Substitutions in an 80-residue minibinder against a GNAT-family N-acetyltransferase from Kribbella

Target, a GNAT-family N-acetyltransferase (possibly one domain of it): MTTPSTTPSTTPSTTPPTTPTVTLRPMTVTEFEAWKHRNAESFAAGMGPARGLGPEEAIEVAHREVDKLLPDGRDTDQHVIWTACDGDEPVGSLWITTKPRIPFVYGLEVDEQHRGKGYGRSIMLAGEEKCRRLGHRYLDLNVFGNNTTAINLYRSLGYTVTSQQMRKVL
Starting minibinder: SSERFAELLRRVSREDISEEEFAASLEEMADMWENGELTDEQTGQFFNAAQRFLSRYGEDVEKYPSLALLLFFLFYFQKV

The site on the target combined a greasy floor with a charged rim. Phe43, Leu69, Trp95, Phe104, Tyr106 and Phe144 offered nonpolar or aromatic surface, while Arg51, Glu65, Arg101 and Arg167 supplied charge. The target strand running through Tyr106, Leu108 and Val110 also had backbone groups open to hydrogen bonding.

The starting binder covered this site mainly with its fourth helix, where Leu69, Phe72, Phe73, Leu74, Phe75 and Tyr76 lay against the target. Its C-terminal tail, Phe77 to Val80, paired with the target strand through backbone hydrogen bonds at Leu108 and Val110. Trp33 in helix 2 covered the target's Pro100, Phe104 and Tyr106, and Asp40 in helix 3 formed a salt bridge with the target's Arg101. All structures and effects described here were computed by a prediction model, not measured, and real binding may differ.

One mutant carried serine in place of Glu62, in the loop before helix 4, and aspartate in place of Phe75, in helix 4. The pair was predicted to weaken binding, and the starting binder remained the working design. Glu62 had rested on the target's Gly46, Met47, Ala50 and Arg51; the shorter serine reached only Met47 and Arg51. Phe75 had covered the target's Asn142 and Phe144, and aspartate kept only Phe144. A likely reason is that a small charged group was a poor replacement for an aromatic ring beside Phe144, though the two substitutions were not separated.

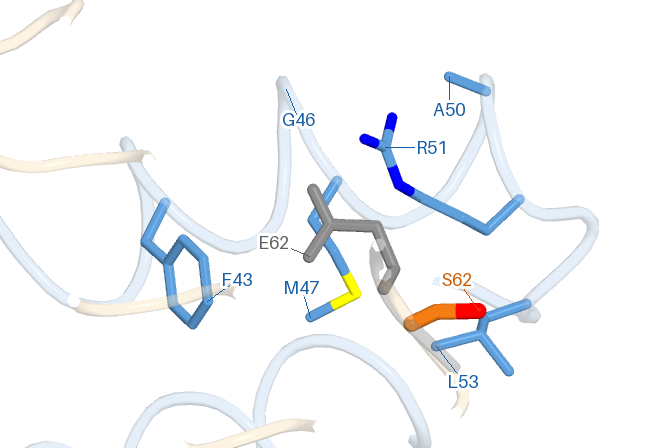
Serine in place of the binder's Glu62, near target residues Met47, Ala50 and Arg51; the old side chain is gray, the new one orange and the target blue. These views use one predicted model apiece and draw its polar contacts as dashes; a bond that most other predictions lack is treated as absent in the text.

The next mutant combined glutamate in place of Pro65, at the start of helix 4, with leucine in place of Val80, at the end of the tail. Together they were expected to leave affinity about where it was, and neither was kept. Glu65 of the binder gained a salt bridge with the target's Arg64 but sat close to the target's own Glu65, so attraction and repulsion may have offset each other. Leu80 still met the target's Leu108 and Ala150 and added Leu153, but gave up Val110 and Thr149.

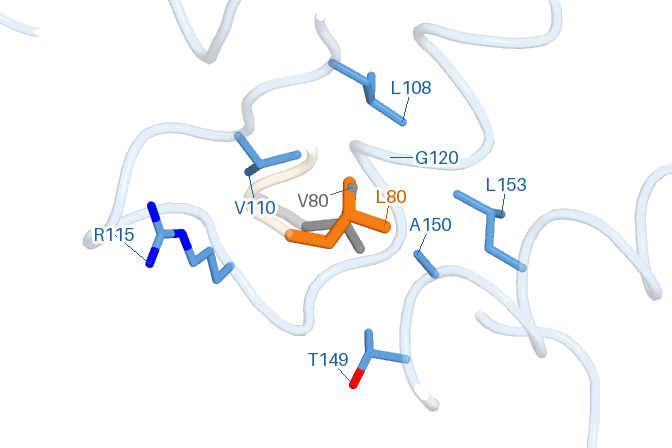
Leucine in place of the binder's Val80, beside target residues Leu108, Thr149, Ala150 and Leu153.

Asparagine in place of Ser66, near the start of helix 4, came alone. This substitution was expected to reduce affinity, and the working design did not change. Ser66 had made a hydrogen bond to the target's Glu65, whereas asparagine held no steady contact with the target. Losing that polar partner probably mattered; asparagine is also polar, but larger than serine. The binder's Phe77 also lost its contact with the target's Trp95.

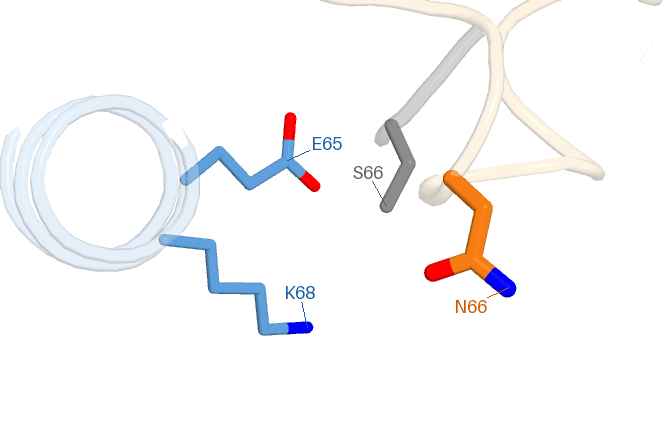
Asparagine in place of the binder's Ser66, near the target's Glu65 and Lys68.

Another mutant had methionine in place of Glu34, in helix 2, and asparagine in place of Phe77, at the start of the tail. The pair was predicted to strengthen binding, and both substitutions entered the working design. Met34 gave up glutamate's hydrogen bond to the target's Tyr106 for light contact with Leu69, Lys99, Pro100 and Tyr106. Phe77 had lain on the target's Asn39, Trp95, Tyr106 and Gly107. Asn77 instead made hydrogen bonds to the side chain of Asn39 and the backbone of Tyr106, while its own backbone stayed paired with Leu108. A polar side chain may simply have suited these polar partners better, but the contacts cannot divide the gain between the two positions.

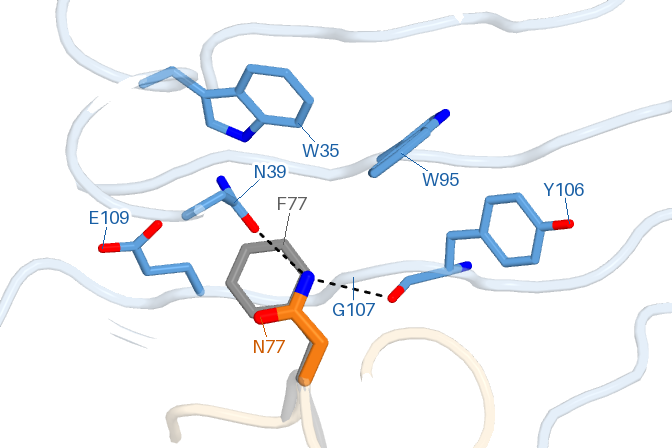
Asparagine in place of the binder's Phe77, beside target residues Asn39, Trp95, Tyr106 and Gly107.

Glutamate then replaced two residues at once: Leu54 in helix 3 and Tyr76 near the end of helix 4. This mutant was predicted to be harmful, and neither substitution was carried forward. Leu54 had packed against the target's Phe144, which glutamate met only lightly. Tyr76 had covered the target's Met47 and Phe144, and glutamate kept Phe144 alone. Two negative charges placed around a nonpolar ring plausibly account for the loss, with the share of each unknown.

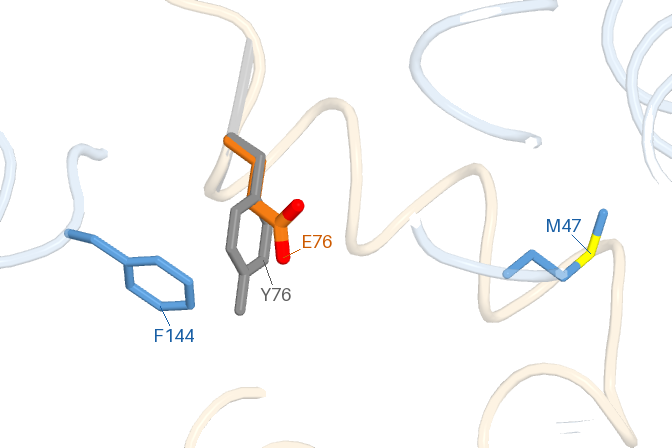
Glutamate in place of the binder's Tyr76, near the target's Met47 and Phe144.

A triple mutant carried alanine in place of Met34 in helix 2, and glutamine in place of Arg52 and valine in place of Leu54, both in helix 3. It was expected to hurt badly, and the working design stayed as it was. Alanine kept light contact with the target's Lys99 and Pro100 but no longer reached Leu69 or Tyr106. Valine had no steady contact with the target, where leucine had met Phe144. Position 52 touched the target's Gln165 only lightly before and after. The shorter nonpolar side chains may have left surface uncovered, yet these modest contact changes do not fully explain so large a drop.

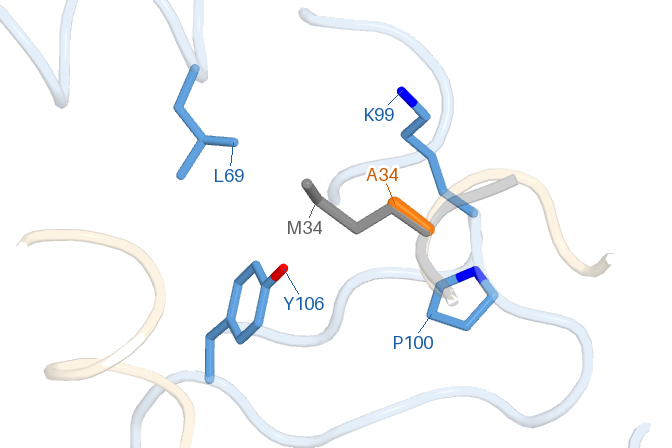
Alanine in place of the binder's Met34, near target residues Leu69, Lys99, Pro100 and Tyr106.

Three more substitutions came together: methionine in place of Phe47 in helix 3, and proline in place of Ala68 and glutamine in place of Leu70, both in helix 4. The mutant was predicted to weaken binding, and none of them was kept. Met47 of the binder still packed against the target's Phe104. Pro68 only grazed the target's Phe43, which alanine had packed against, and Gln70 had only light contact with Leu69 and Tyr106. Putting a polar side chain where leucine had met Tyr106 may have contributed. The binder's Pro65 and Ser66 also lost their contacts with the target's Glu65.

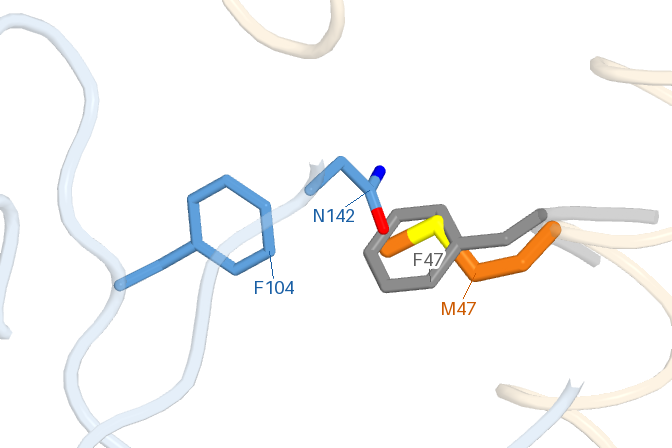
Methionine in place of the binder's Phe47, near the target's Phe104 and Asn142.

The following mutant held valine in place of Ile17, in a loop, aspartate in place of Thr39, in the loop before helix 3, and leucine in place of Val80, in the tail. As a set they were expected to enhance affinity, and all three joined the working design. Position 17 had no steady contact with the target in either form. Asp39 stayed in light contact with the target's Arg101, where its opposite charge may have helped. Leu80 kept the target's Leu108, Thr149 and Ala150 and added Leu153. Because leucine at position 80 had made no clear difference alongside Glu65, the gain cannot be assigned to it.

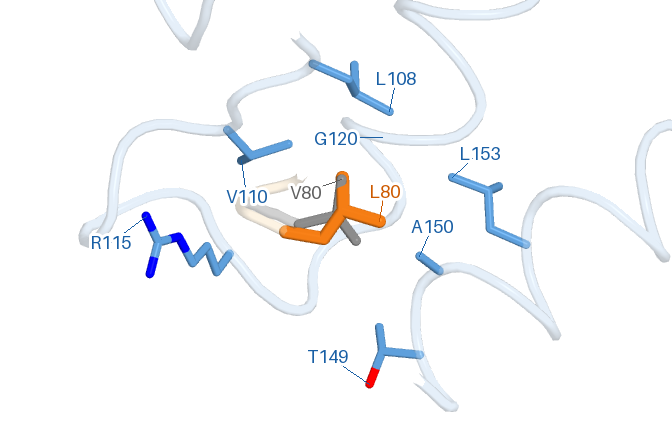
Leucine in place of the binder's Val80, beside target residues Leu108, Thr149, Ala150 and Leu153.

Leucine in place of Phe73, in the middle of helix 4, was a single substitution. It was predicted to strengthen binding and became part of the working design. Phe73 had packed against the target's Asn39, Leu69, Trp95 and Tyr106; Leu73 kept only Trp95 and Tyr106. The contacts therefore do not explain the improvement, although a smaller nonpolar side chain may have fitted with less crowding. The binder's Ser66 also gained a hydrogen bond to the target's Lys68.

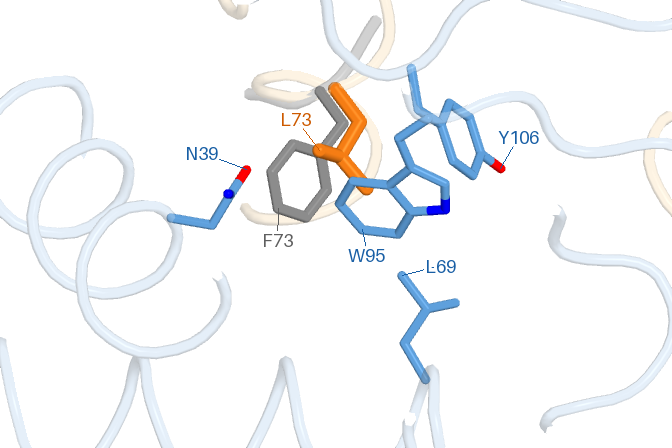
Leucine in place of the binder's Phe73, near target residues Asn39, Leu69, Trp95 and Tyr106.

Two helix 4 aromatics changed in the next mutant, with tryptophan in place of Phe72 and glutamate in place of Phe75. The combination was expected to reduce affinity, so the working design was retained. Trp72 kept the target's Ser42 and Phe43 and added Asn39. Glu75 held on to the target's Phe144 but lost Asn142, and the binder's Tyr76 also came away from Phe144. A charge in place of an aromatic ring is a reasonable suspect, even though new contacts formed elsewhere with the target's Gln165 and Arg167.

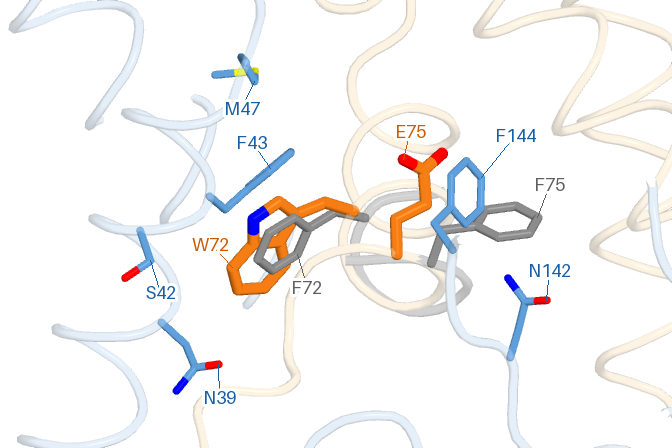
Tryptophan in place of the binder's Phe72 and glutamate in place of its Phe75, near target residues Ser42, Phe43, Asn142 and Phe144.

Aspartate in place of Leu38, in the loop before helix 3, was paired with valine in place of Phe72, in helix 4. This mutant was predicted to be harmful, and both substitutions were dropped. Asp38 kept its backbone hydrogen bond to the target's Arg101 and added a salt bridge to it. Val72 still met the target's Phe43 but lost Ser42. The smaller, non-aromatic side chain may have cost more than the added charge pairing returned. Elsewhere, the binder's Leu70 lost the target's Tyr106 and Asn77 lost its bond to Asn39.

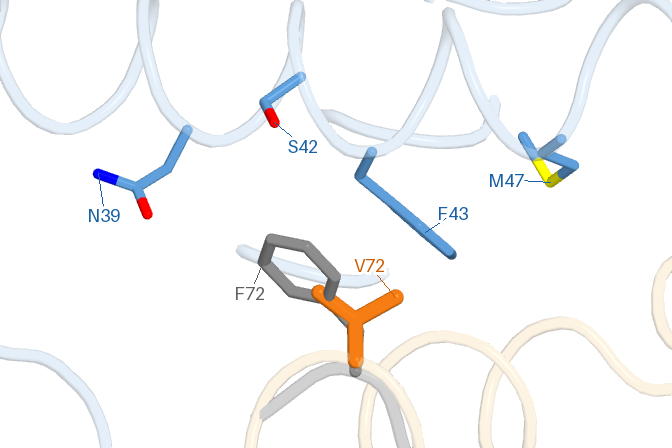
Valine in place of the binder's Phe72, near target residues Asn39, Ser42, Phe43 and Met47.

Tyrosine replaced three binder residues together: Trp33 in helix 2, Ala68 in helix 4 and Lys79 in the tail. The mutant was predicted to weaken binding greatly, and the working design stood. Tyr33 met the target's Pro100 but no longer Phe104 or Tyr106, consistent with its smaller ring system covering less surface. Tyr68 still lay on the target's Phe43. Tyr79 kept its backbone pairing with Leu108 and Val110 but lost lysine's hydrogen bond to Ser42. How much each substitution cost remains open.

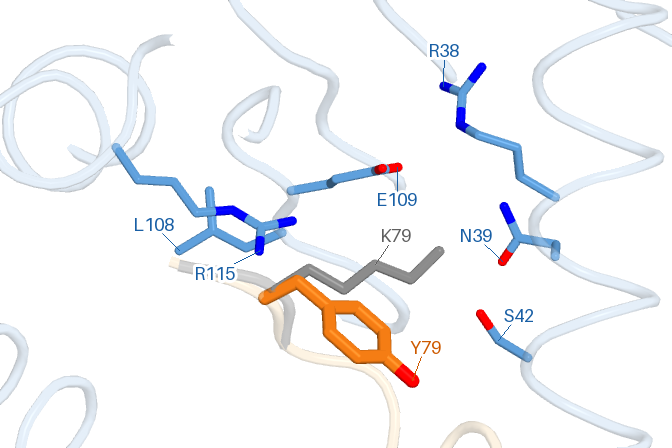
Tyrosine in place of the binder's Lys79, near target residues Ser42, Leu108 and Glu109.

A further mutant placed asparagine at Gly58, in the loop after helix 3, and glycine at Leu73, in helix 4. It was expected to hurt severely, and neither was adopted. Position 58 had no steady contact with the target before or after. Gly73 barely reached the target's Tyr106 and lost Trp95 altogether, so the missing nonpolar side chain is the likelier source of the harm, although the pair was not separated.

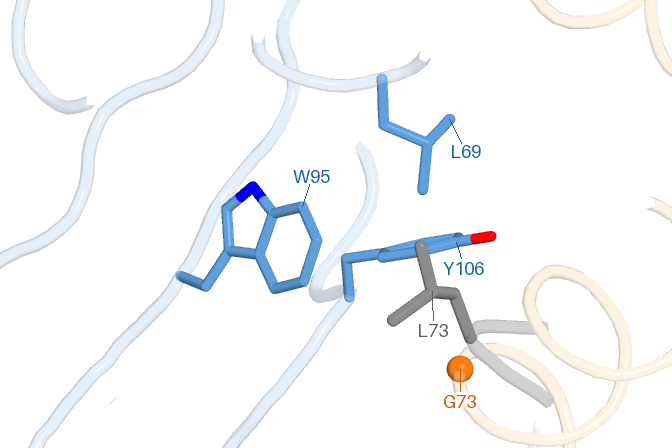
Glycine in place of the binder's Leu73, near target residues Leu69, Trp95 and Tyr106.

Histidine in place of Leu74, in helix 4, was another lone substitution. It was predicted to weaken binding, and leucine stayed. Histidine still packed against the target's Phe104 and even gained a hydrogen bond to Asn142. Its more polar ring may have been less at home on this nonpolar surface, and the binder's Leu70 lost its contact with the target's Tyr106.

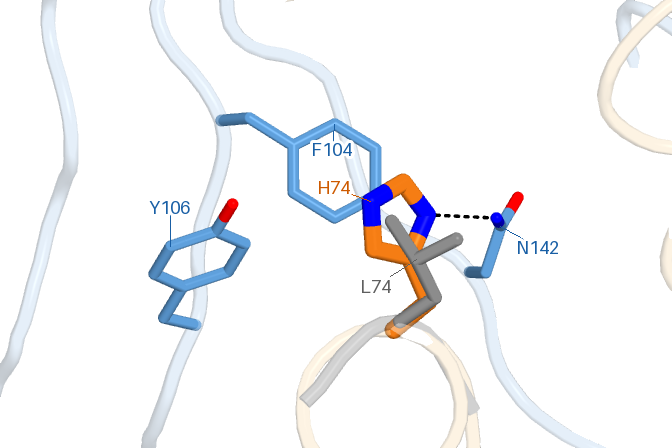
Histidine in place of the binder's Leu74, near target residues Phe104, Tyr106 and Asn142.

Arginine in place of Glu59, in the loop before helix 4, came with threonine in place of Phe75, in helix 4. Together they were expected to reduce affinity, and the working design was left alone. Glu59 had used its backbone for a hydrogen bond to the target's Arg51; Arg59 only touched Ala50 and Arg51 lightly, and now presented a like charge to Arg51. Thr75 kept the target's Phe144 but not Asn142. Either change could have contributed.

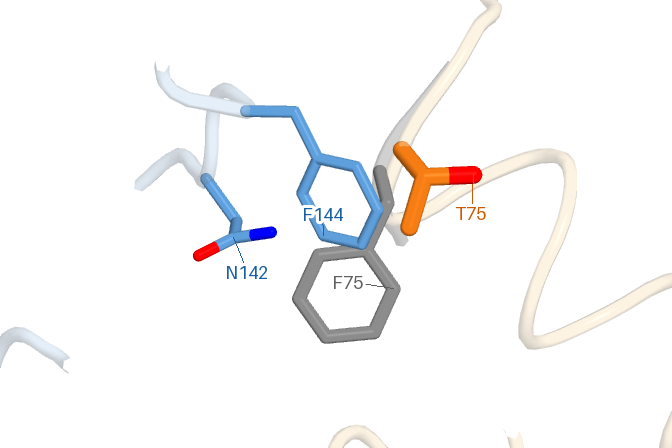
Threonine in place of the binder's Phe75, near the target's Asn142 and Phe144.

Glutamate in place of Ser55, near the end of helix 3, was made alone. It was predicted to be harmless, with no clear gain, and was not carried forward. Serine had only touched the target's Arg167, while glutamate formed a salt bridge with it. The binder's Asn48 and Gln51 also picked up contacts with the target's Gln165. The added charge pairing may have been offset by the cost of stripping water from both groups.

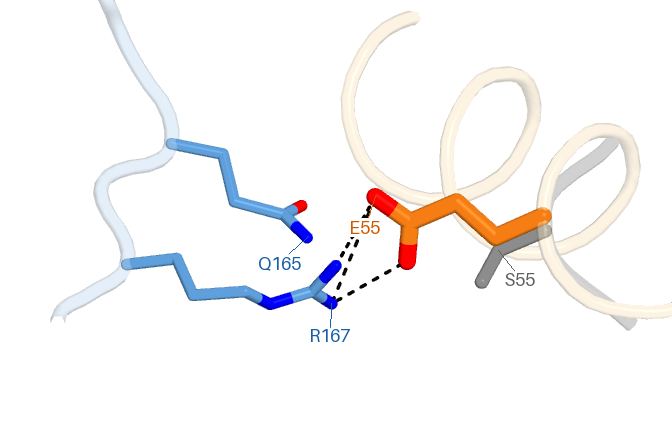
Glutamate in place of the binder's Ser55, near the target's Gln165 and Arg167.

The best design overall was therefore the one completed by leucine at position 73. It differed from the start by Val17, Met34, Asp39, Leu73, Asn77 and Leu80, and was predicted to bind far more strongly than the starting binder.

Final design: SSERFAELLRRVSREDVSEEEFAASLEEMADMWMNGELDDEQTGQFFNAAQRFLSRYGEDVEKYPSLALLLFLLFYNQKL

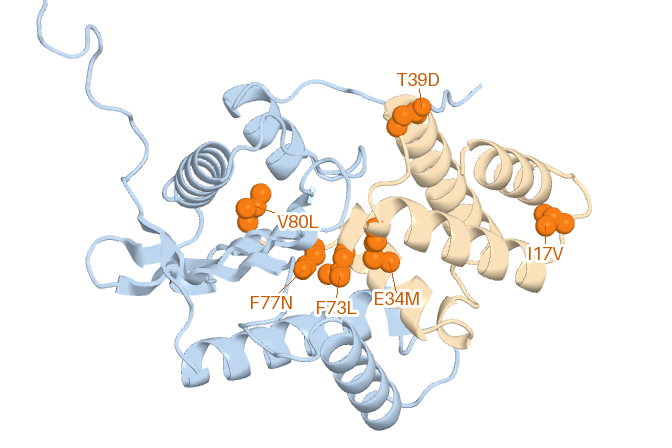
The whole final complex, with the target in pale blue, the binder in pale orange and the side chains that differ from the start as orange spheres.

Taken together, the predictions favored a binder whose fourth helix stays largely nonpolar against the target. At position 73, leucine was preferred to phenylalanine, and the mutant with glycine fared far worse: the site seemed to want a nonpolar side chain of moderate size. Leucine was also preferred to histidine at 74. Phenylalanine is the safest choice at 75, beside the target's Asn142 and Phe144, since aspartate, glutamate and threonine all appeared in weaker mutants, though always with a partner. Phenylalanine at 72 has similar, equally indirect support over tryptophan and valine. Leucine at 54 and tyrosine at 76 are worth keeping near Phe144, and tryptophan at 33 over Pro100, Phe104 and Tyr106, with the same caution.

Polar groups were favored where they had a definite partner. Ser66, facing the target's Glu65, was preferred to asparagine. In the tail, Asn77 joined the target's Asn39 and the backbone of Tyr106, and came in with Met34 as part of a gain. Backbone pairing with Leu108 and Val110 is worth preserving, as is Lys79 with its bond to Ser42. Leucine at 80 was compatible with improvement but not shown to cause it.

Near the target's Arg101, Asp40 supplied a salt bridge from start to finish, and Asp39 arrived within a helpful set. More charge was not reliably better: Asp38 came in a weaker mutant, and a new salt bridge to Arg167 made no clear difference. The predictions advise against charges beside Phe144, against trimming position 73 to glycine, and against judging a substitution by its contacts alone, since leucine at 73 was predicted to improve the design while touching less of the target.